# Mutating a minibinder against phosphoglycolate phosphatase

The target is phosphoglycolate phosphatase from Verrucomicrobiota.

Target sequence: MTTSSPWRNSWCGNVDGSNPTPQARVSSPAAAVSVRLVLFDIDGTLVSTGGAGMKAFGGAFEAAFGIADATAKIKFAGRTDYSVFRELCEQNGVGHTPENRESFFNHYLRLVDSHLDTNEGGPFPGVVRLLDGLAALPDAPALGLLTGNIRDGARCKLGAYGLWDRFALGGFADDNEDRNLIAVAAAAKGGEYLERKLAGPEIVVIGDTPRDVACGKHIGARTLAVATGGATLEALRACEPDWAVADLTHLTAAEVRGGLFRA

Starting binder: MEVLKVKYSYRKLGRAYLAVREARRRGEPPPPEVSAPLAELIYRFQDEVAPARPELSPQRQGQRFVEYYRALRRAAA

Modelled complex:
């Protein structure tokens, strides 16, 4: 008998399916650009996994290569899965080969799924409300991911919290180990999804680390930093994002779509 | 509430919600793997909170239940 998990198979909404009649926009230069794509980081921005990813990284390296505690000195914040794996290989004398990468990430996916079953994590305050609010806007923006996770890891993590189906597209570690190039890929996929090229100001990147702000700037996007991941609000403001907030309860969907801190 | 002292993962709460909802829809008692206090809290949510958004899918209502549980737990801390 197959047990259906709502968090693995959920249909939680469609960014393009919420469609009240769009309000007319003022045609002035100040109102000419609205946000059409909102890109979210996962860990520290959308959800806490209670450390499931870090535990899975350590366990997977031990399972694949027999080396315990390899991640003890690794700082994960803002890193991509492939860049962390490369660093672990270099530090431990493991060849960075396609075969070793496949073995490691097969173990990783199994372990992250197992840890998500027991860990207490969940969406941060304001996340579900903001996603609901964005989807309900007239002429709603597309929602996507911009993450250092491999795609299947992102699916496990967001699926555990019923959020995977909220996002129509994403840039993932599978696209590149460099977060700036993941951002380029996410923007390009957004353009393909919307069937037109996007200007930078039509994109908002929402993340919790200095690297999230940097990658948003790299693609010319507007940047919103949230202090839910471990970086202080002061440290995030030093990166000069367009907005910085303690968490997503501090703004509305209309403010995000308008690209202005104040509507 | 004693149920708020039990550590449940987000995933386990969502599964419990859907299992209890399906059993109730069929006129059956809650599944035995869901504790009576948790089933009672799910019934309370279904009766008092879920009707404010009747258009939402069972999966989306399950997510709202988990957030309802988490809010209650924070308030009791």
């Amino acid at each position: 008998m197959t047990t259906s998990s709502p968090w693995r198979n959920s249909w939680c909404g469609n960014v393009d399916g919420s469609n009240p009649t769009p309000q007319a926009r003022v045609s002035s230069p100040a109102a000419a650009v609205s946000v059409r794509l909102v890109l979210f980081d996962i860990d520290g921005t959308l959800v806490s996994t209670g450390g499931a990813g870090m535990k899975a990284f350590g366990g997977a390296f031990e399972a694949a290569f027999g080396i315990a505690d390899a991640t003890a000195k690794i700082k994960f914040a803002g890193r991509t899965d492939y860049s962390v794996f490369r660093e672990l290989c270099e530090q431990n004398g493991v060849g960075h080969t396609p075969e070793n990468r496949e073995s490691f990430f097969n173990h990783y996916l199994r372990l992250v799924d197992s840890h998500l079953d027991t860990n207490e994590g969940g969406p941060f305050p304001g996340v579900v409300r903001l996603l609901d609010g964005l989807a309900a806007l007239p002429d709603a923006p597309a929602l996507g991911l911009l993450t250092g996770n491999i795609r299947d890891g992102a699916r496990c993590k967001l699926g555990a919290y019923g959020l995977w189906d909220r996002f129509a597209l994403g840039g993932f570690a599978d696209d590149n180990e460099d977060r700036n190039l993941i951002a380029v890929a996410a923007a390009a996929k957004g353009g393909e999804y919307l069937e037109r090229k996007l200007a930078g100001p039509e994109i908002v990147v929402i993340g919790d680390t200095p690297r999230d702000v940097a990658c948003g700037k790299h693609i010319g996007a507007r940047t919103l930093a949230v202090a839910t991941g471990g970086a202080t609000l002061e440290a995030l403001r030093a990166c000069e994002p367009d907005w910085a907030v303690a968490d997503l309860t501090h703004l509305t969907a209309a403010e995000v779509r308008g690209g202005l801190f104040r509507a | 509430m004693e149920v708020l002292k039990v550590k449940y993962s987000y995933r386990k709460l969502g599964r419990a919600y859907l299992a209890v909802r399906e059993a109730r829809r069929r006129g059956e008692p809650p599944p035995p793997e869901v504790s009576a206090p948790l089933a009672e809290l799910i019934y309370r949510f279904q009766d008092e909170v879920a009707p404010a958004r009747p258009e939402l899918s069972p999966q989306r209502q399950g997510q709202r239940f988990v957030e309802y549980y988490r809010a209650l737990r924070r308030a009791a801390a």

Every structure and every effect on binding described here comes from computation, not experiment.

## K7N, S9K, Q59L and V66A

The starting binder is our reference. In the loop before its first helix, Lys7 rests on target Glu120, while Ser9 touches target Thr118 and hydrogen-bonds to the Asp117 backbone. Gln59 and Val66 make no steady contact.

This set is predicted to underperform the reference by far. The candidate has no reliable placement, so we can only suspect the disturbed loop contacts.

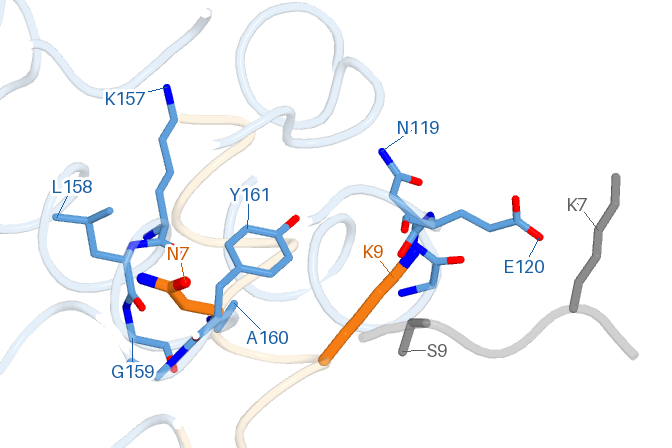
S9K and K7N overlaid on the earlier pose near target Thr118 and Glu120, with old side chains gray, new ones orange and target residues blue. Each close-up shows one of several predicted models, with close polar atoms joined by dashes; the text counts only contacts that most of the models share.

## G14I and Q63L

Binder Gly14 has no regular partner; Gln63, in helix 3, hydrogen-bonds to the backbone of target Tyr161.

The modelled interaction loses strength against the reference, and the pose becomes uncertain. Leucine cannot make that hydrogen bond, though the added bulk of Ile14 could also matter.

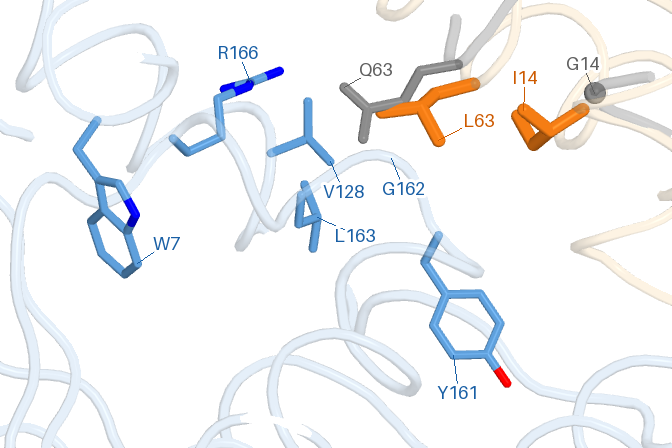
Q63L and G14I near target Tyr161 and Gly162.

## K12E, V49N, R60D and E67R

Binder Arg60 forms a salt bridge with target Asp132 but lies near the like-charged Arg166. Lys12 and Glu67 graze target Asp117 and Pro123, respectively; Val49 has no lasting contact.

The predicted hold is far looser, with no dependable pose. Three charges reverse together, and their effects cannot be separated.

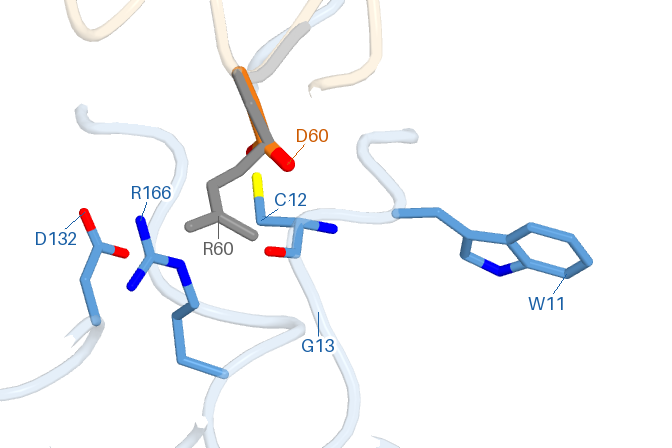
R60D overlaid on the earlier pose near target Asp132 and Arg166.

## Y10F, R11K, R60H and R70Q

In helix 1, Tyr10 lies against target Gly122, Pro123 and Tyr161, and Arg11 pairs with Asp113 and Asp117. In helix 3, Arg60 bridges to target Asp132, and Arg70 touches Gly122 and bonds to the Pro123 backbone.

This candidate is expected to bind far more weakly than the reference and cannot be placed confidently. Even modest substitutions probably add up when all fall on contact residues.

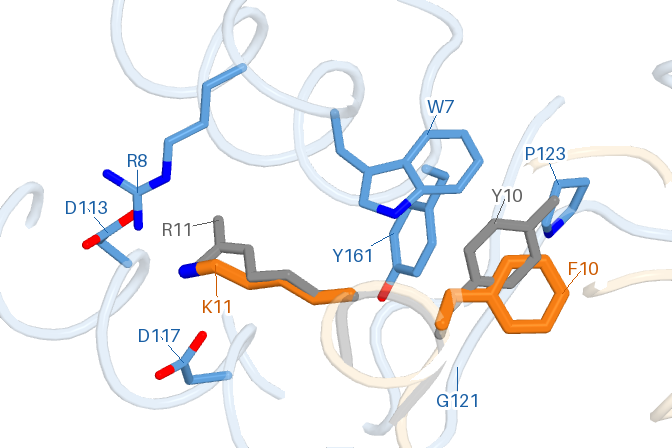
R11K and Y10F overlaid on the earlier pose near target Asp113, Asp117 and Tyr161.

## E55D, R60Y, G62V and R64A

Of these binder residues, only Arg60 engages the target steadily, pairing with Asp132 close to Arg166.

The set is predicted to outperform the reference by far, and it becomes the new reference. The pose shifts, with Tyr60 lying against target Val128 and Arg129. Binder Tyr10 gains a backbone hydrogen bond with Glu120 and contact with Gly121, Ser57 bonds to Asp132, and Arg70 leaves Gly122 and Pro123.

Removing a positive charge from among target arginines plausibly helps. The other three mutations make no steady contact but could contribute, perhaps by shaping the binder.

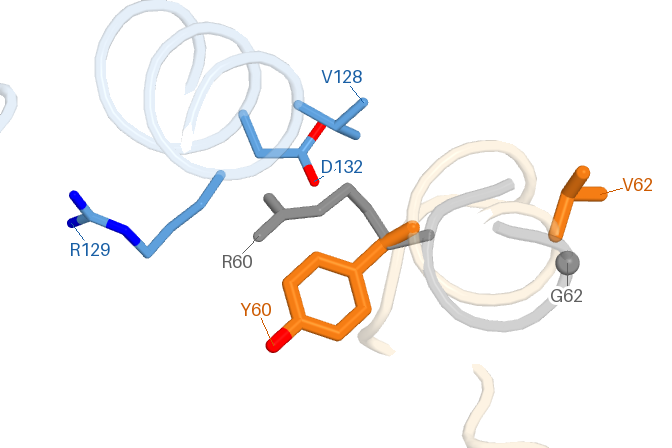
R60Y and G62V near target Val128, Arg129 and Asp132, with the old binder overlaid on the new pose.

## Q59D and Y60E

Binder Gln59 now touches target Gly162 and Leu163, hydrogen-bonding to the Gly162 backbone and to Arg166. Tyr60 covers target Val128 and Arg129.

The computed interaction gains strength, and both mutations are carried forward. Asp59 forms a salt bridge with target Arg166, and Glu60 forms one with Arg129 while still contacting Val128. These pairings apparently outweigh having both acids near target Asp132. Binder Lys7 also gains a bond to the Thr118 backbone, while Ser9 and Tyr10 lose their bonds to the target backbone.

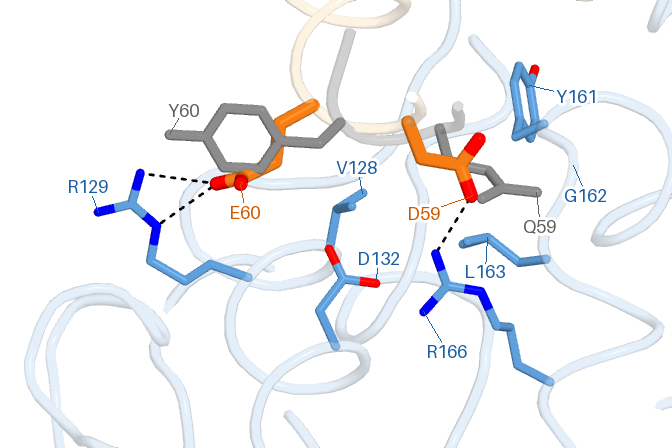
Q59D and Y60E near target Arg129, Asp132 and Arg166.

## K7F, L56N, E60D and A64F

Binder Lys7 bonds to the target Thr118 backbone and touches Glu120. Leu56 brushes target Arg129, Glu60 contacts both Arg129 and Val128, and Ala64 has no steady partner.

The modelled hold is looser. Phe7 lies along target residues 118 to 120 without the hydrogen bond, Asn56 bonds to Arg129, and Phe64 just reaches it. Asp60 keeps the salt bridge but loses the packing, and a bridge from binder Asp55 to Arg129 disappears. The new contacts seem not to repay these losses.

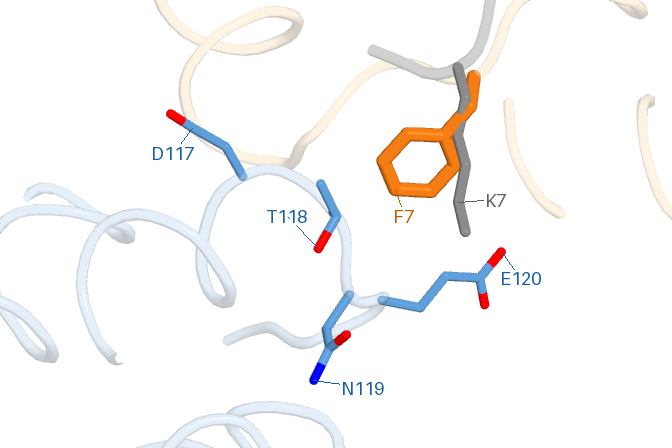
K7F beside target Thr118, Asn119 and Glu120.

## R11G and Q63M

Binder Arg11 bridges target Asp113 and Asp117 and rests on Ala160. Gln63 sits against target Pro123 and bonds to its backbone.

Predicted binding is far weaker than the reference's, without a trustworthy pose. Neither replacement can reproduce those polar contacts, and glycine may also destabilize helix 1.

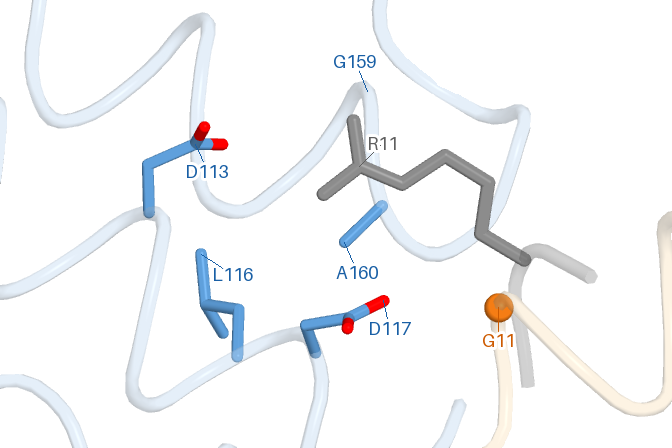
R11G near target Asp113, Asp117 and Ala160.

## R11Q and E60K

Both binder residues make salt bridges, Arg11 with target Asp113 and Asp117, and Glu60 with Arg129.

The pair is predicted to fall far short of the reference, and its placement is unresolved. Glutamine offers the aspartates no charge, and lysine would likely repel Arg129.

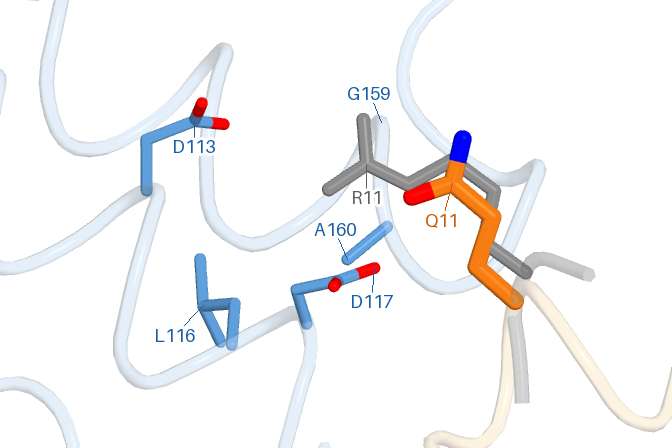
R11Q near target Asp113 and Asp117.

## L56F and E60D

Binder Leu56 makes glancing contact with target Arg129, while Glu60 pairs with that arginine and nestles against it and Val128.

The modelled interaction loses a great deal of strength. Phe56 settles on Arg129, and Asp60 retains the salt bridge and Val128 contact, but binder Asp55 again loses its bridge. The shorter acid or the bulkier neighbor may upset the arrangement around Arg129, though the visible changes seem small for such a drop.

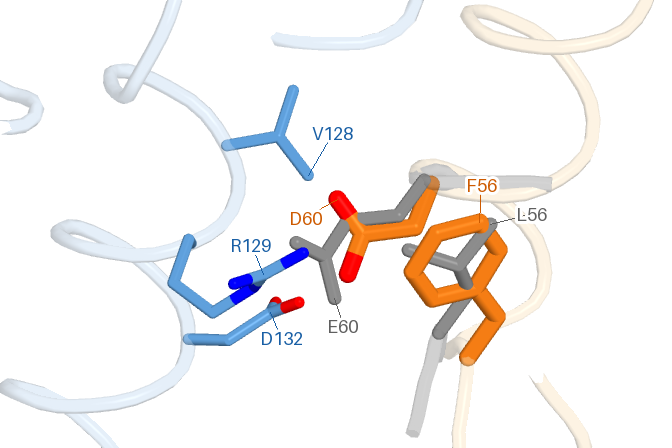
E60D and L56F near target Val128, Arg129 and Asp132.

## Y10F, S57R, D59G and R70Y

Binder Tyr10 lies on target Gly122, Pro123 and Tyr161. Ser57 bonds to target Asp132, Asp59 pairs with Arg166, and Arg70 touches Glu120 and bonds to the Gly121 backbone.

The expected hold is far looser, and no clear pose emerges. Losing the Arg166 bridge is one plausible cause among several.

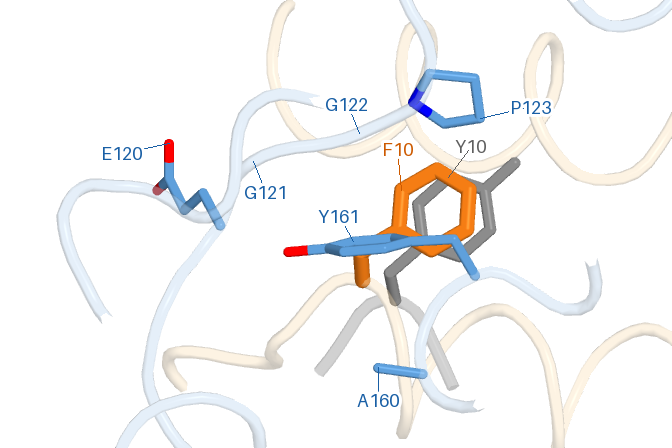
Y10F near target Gly122, Pro123 and Tyr161.

## S57D, E60D, Q61R and A64F

Binder Ser57 hydrogen-bonds to target Asp132, and Glu60 pairs with Arg129. Gln61 and Ala64 lack steady contacts.

This candidate is computed to bind far more weakly, with an uncertain placement. Asp57 would bring another negative charge toward Asp132, which may compound the shortening at position 60.

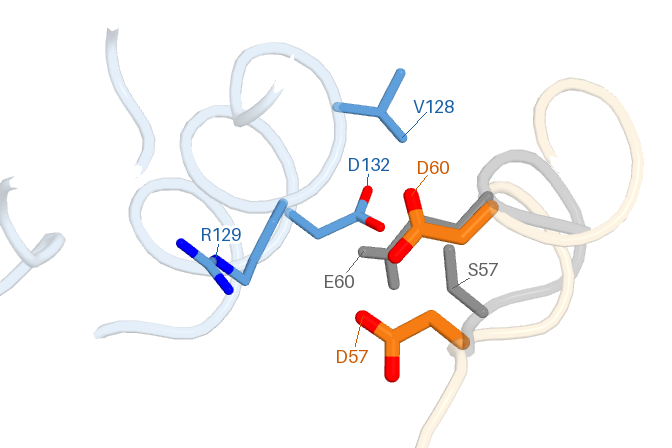
E60D and S57D near target Arg129 and Asp132.

## Y10N and D55S

Binder Tyr10 covers target Gly122, Pro123 and Tyr161, and Asp55, in the loop before helix 3, bridges to Arg129.

These mutations are predicted to underperform the reference badly, leaving no convincing pose. Removing a broad ring and a charge probably undermines both patches.

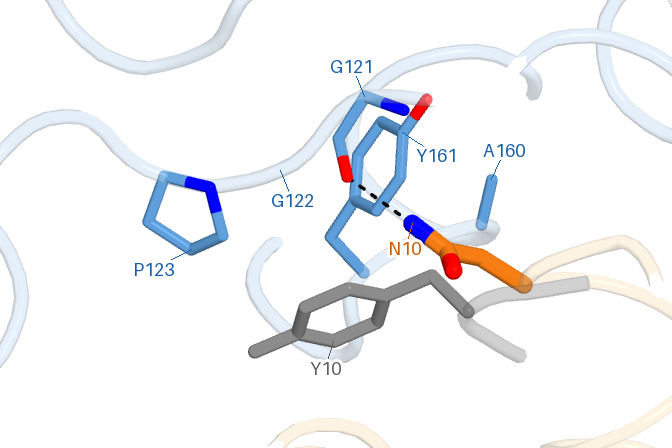
Y10N near target Gly122, Pro123 and Tyr161.

## R11K, S57H, E60D and R70Y

Binder Arg11 engages target Asp113 and Asp117, Ser57 engages Asp132, Glu60 engages Arg129, and Arg70 engages Glu120 and Gly121.

The computed interaction loses much of its strength, and the pose is unreliable. Positions 11 and 60 keep their charges, so reach and shape may matter too, although the other mutations confound that reading.

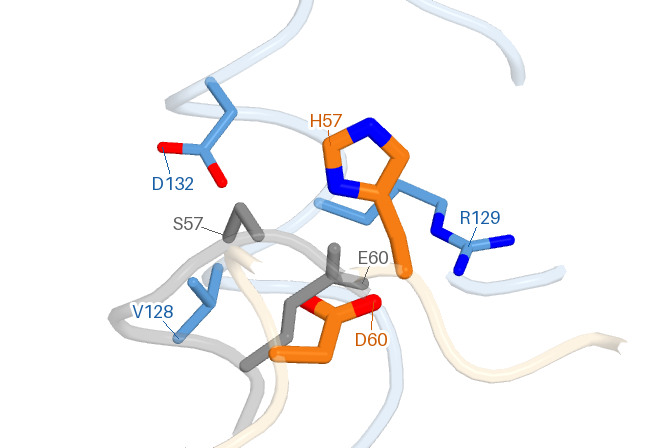
E60D and S57H overlaid on the earlier pose near target Arg129 and Asp132.

## G14R, D47E, E48V and P51A

None of these binder residues contacts the target steadily. Gly14 is in helix 1, and the others are in helix 2.

The predicted hold is tighter, making this the new reference. Arg14 reaches target Gly162, while the helix 2 replacements remain without steady partners. Binder Ser9 gains a hydrogen bond to Asp117, and Arg73 loses its bridge to Glu120. The added contact may help, as may replacing glycine and proline within helices.

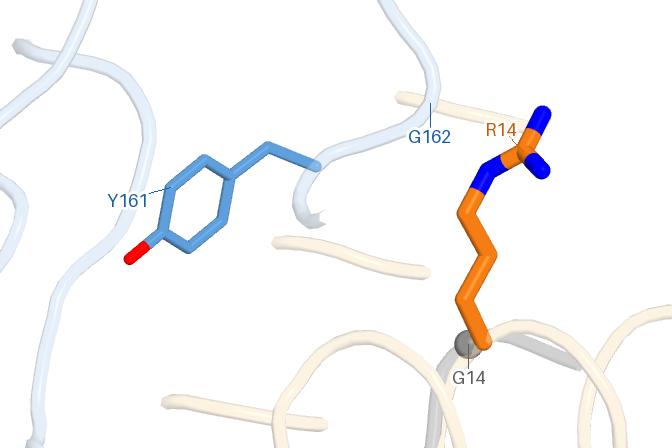
G14R beside target Tyr161 and Gly162.

## R11E, R14K, D59V and R70E

Binder Arg11 pairs with target Asp113 and Asp117, Arg14 touches Gly162, Asp59 pairs with Arg166, and Arg70 lies against Glu120.

Binding is expected to be far weaker, and the candidate has no settled pose. Both new glutamates would face target acids, making repulsion a likely contributor.

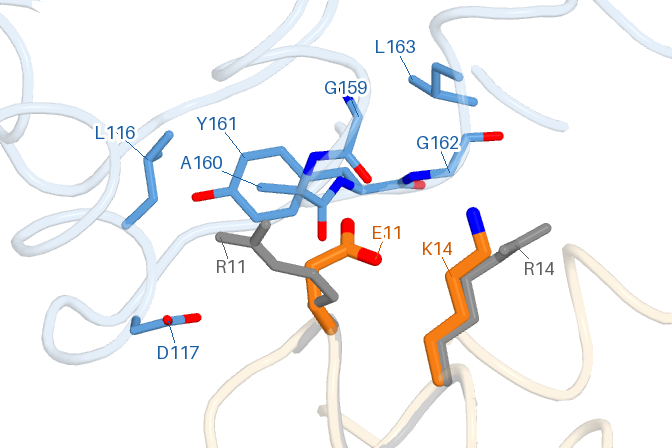
R11E and R14K overlaid on the earlier pose near target Asp117 and Gly162.

## S9L and L56F

Binder Ser9 touches and hydrogen-bonds to target Asp117; Leu56 skims Arg129.

The pair is predicted to trail the reference by far. The pose shifts, and neither new side chain finds a steady partner. Binder Lys7 and Tyr8 now engage target Asp113, but Arg11 loses both salt bridges. Leucine may be too large and nonpolar beside Asp117, though Phe56 also appeared in an earlier unfavorable candidate.

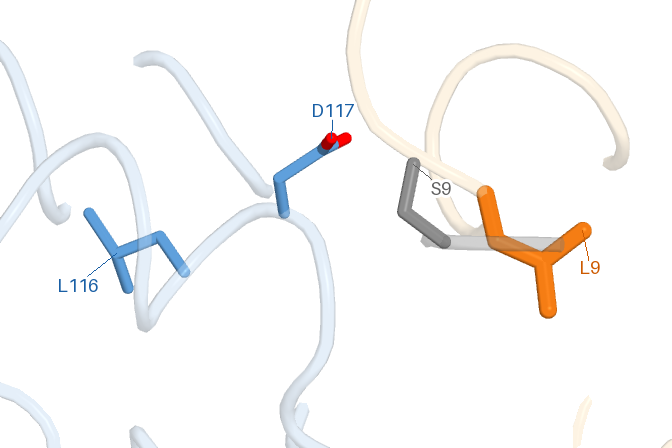
S9L near target Leu116 and Asp117.

## R11A, L56D, D59E and R70Y

Binder Arg11 bridges target Asp113 and Asp117, Leu56 grazes Arg129, Asp59 pairs with Arg166, and Arg70 contacts Glu120 and Gly121.

The modelled interaction loses strength heavily. Ala11 only brushes target Leu116 and Ala160, Asp56 has no steady partner, and Glu59 grazes Arg166 without pairing. Tyr70 touches Glu120 and bonds to its backbone, which apparently cannot offset the missing salt bridges.

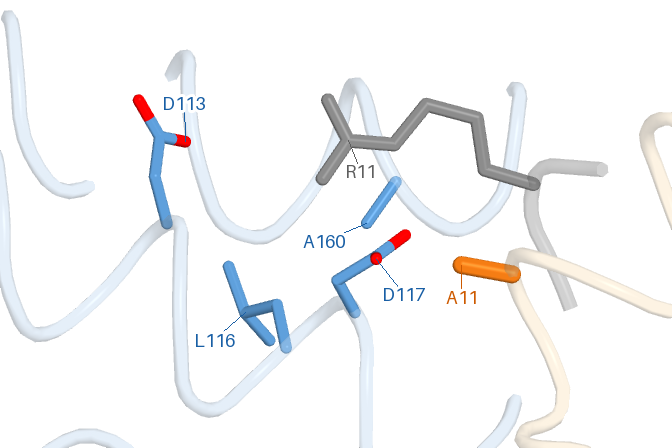
R11A near target Asp113, Leu116, Asp117 and Ala160.

## The resulting binder

The best design carries E55D, G62V and R64A, then Q59D and Glu60 (reached through tyrosine), then G14R, D47E, E48V and P51A. It is predicted to bind far better than the start, with a confidently modelled interface.

Final binder: MEVLKVKYSYRKLRRAYLAVREARRRGEPPPPEVSAPLAELIYRFQEVVAAARPDLSPDEQVQAFVEYYRALRRAAA

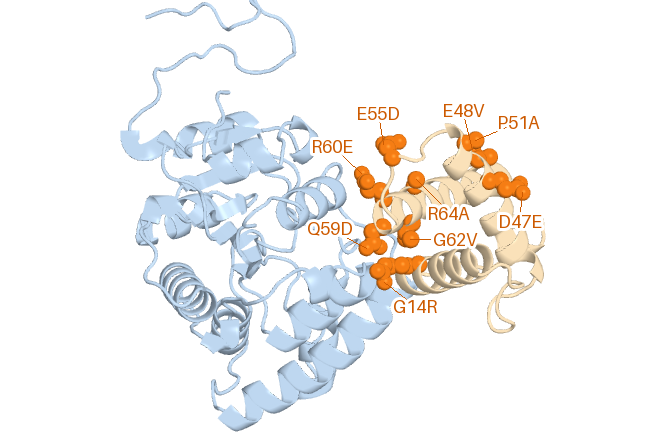
The final complex, with the target pale blue, the binder pale orange and side chains that differ from the start as orange spheres.

## What this target wants

The predictions favor opposite charges on two target patches. Around Asp113 and Asp117, they favor binder Arg11 with a small, polar Ser9. Around Arg129 and Arg166, they favor acids at binder positions 55, 59 and 60, with glutamate at 60 also covering Val128, and a neutral Ser57 bonding to Asp132.

Between the patches, the favored design lays Tyr10 on target Gly122, Pro123 and Tyr161, and Arg14 on Gly162. Binder Lys7, Gln63 and Arg70 hydrogen-bond to the exposed target backbone at Thr118, Pro123 and Gly121.

The predictions discourage replacing Arg11 or Tyr10, shortening Glu60 or reversing its charge, removing the acid at 55 or 59, and putting bulky hydrophobic residues at 9 or 56. Because every candidate combines mutations, each of these preferences remains an inference.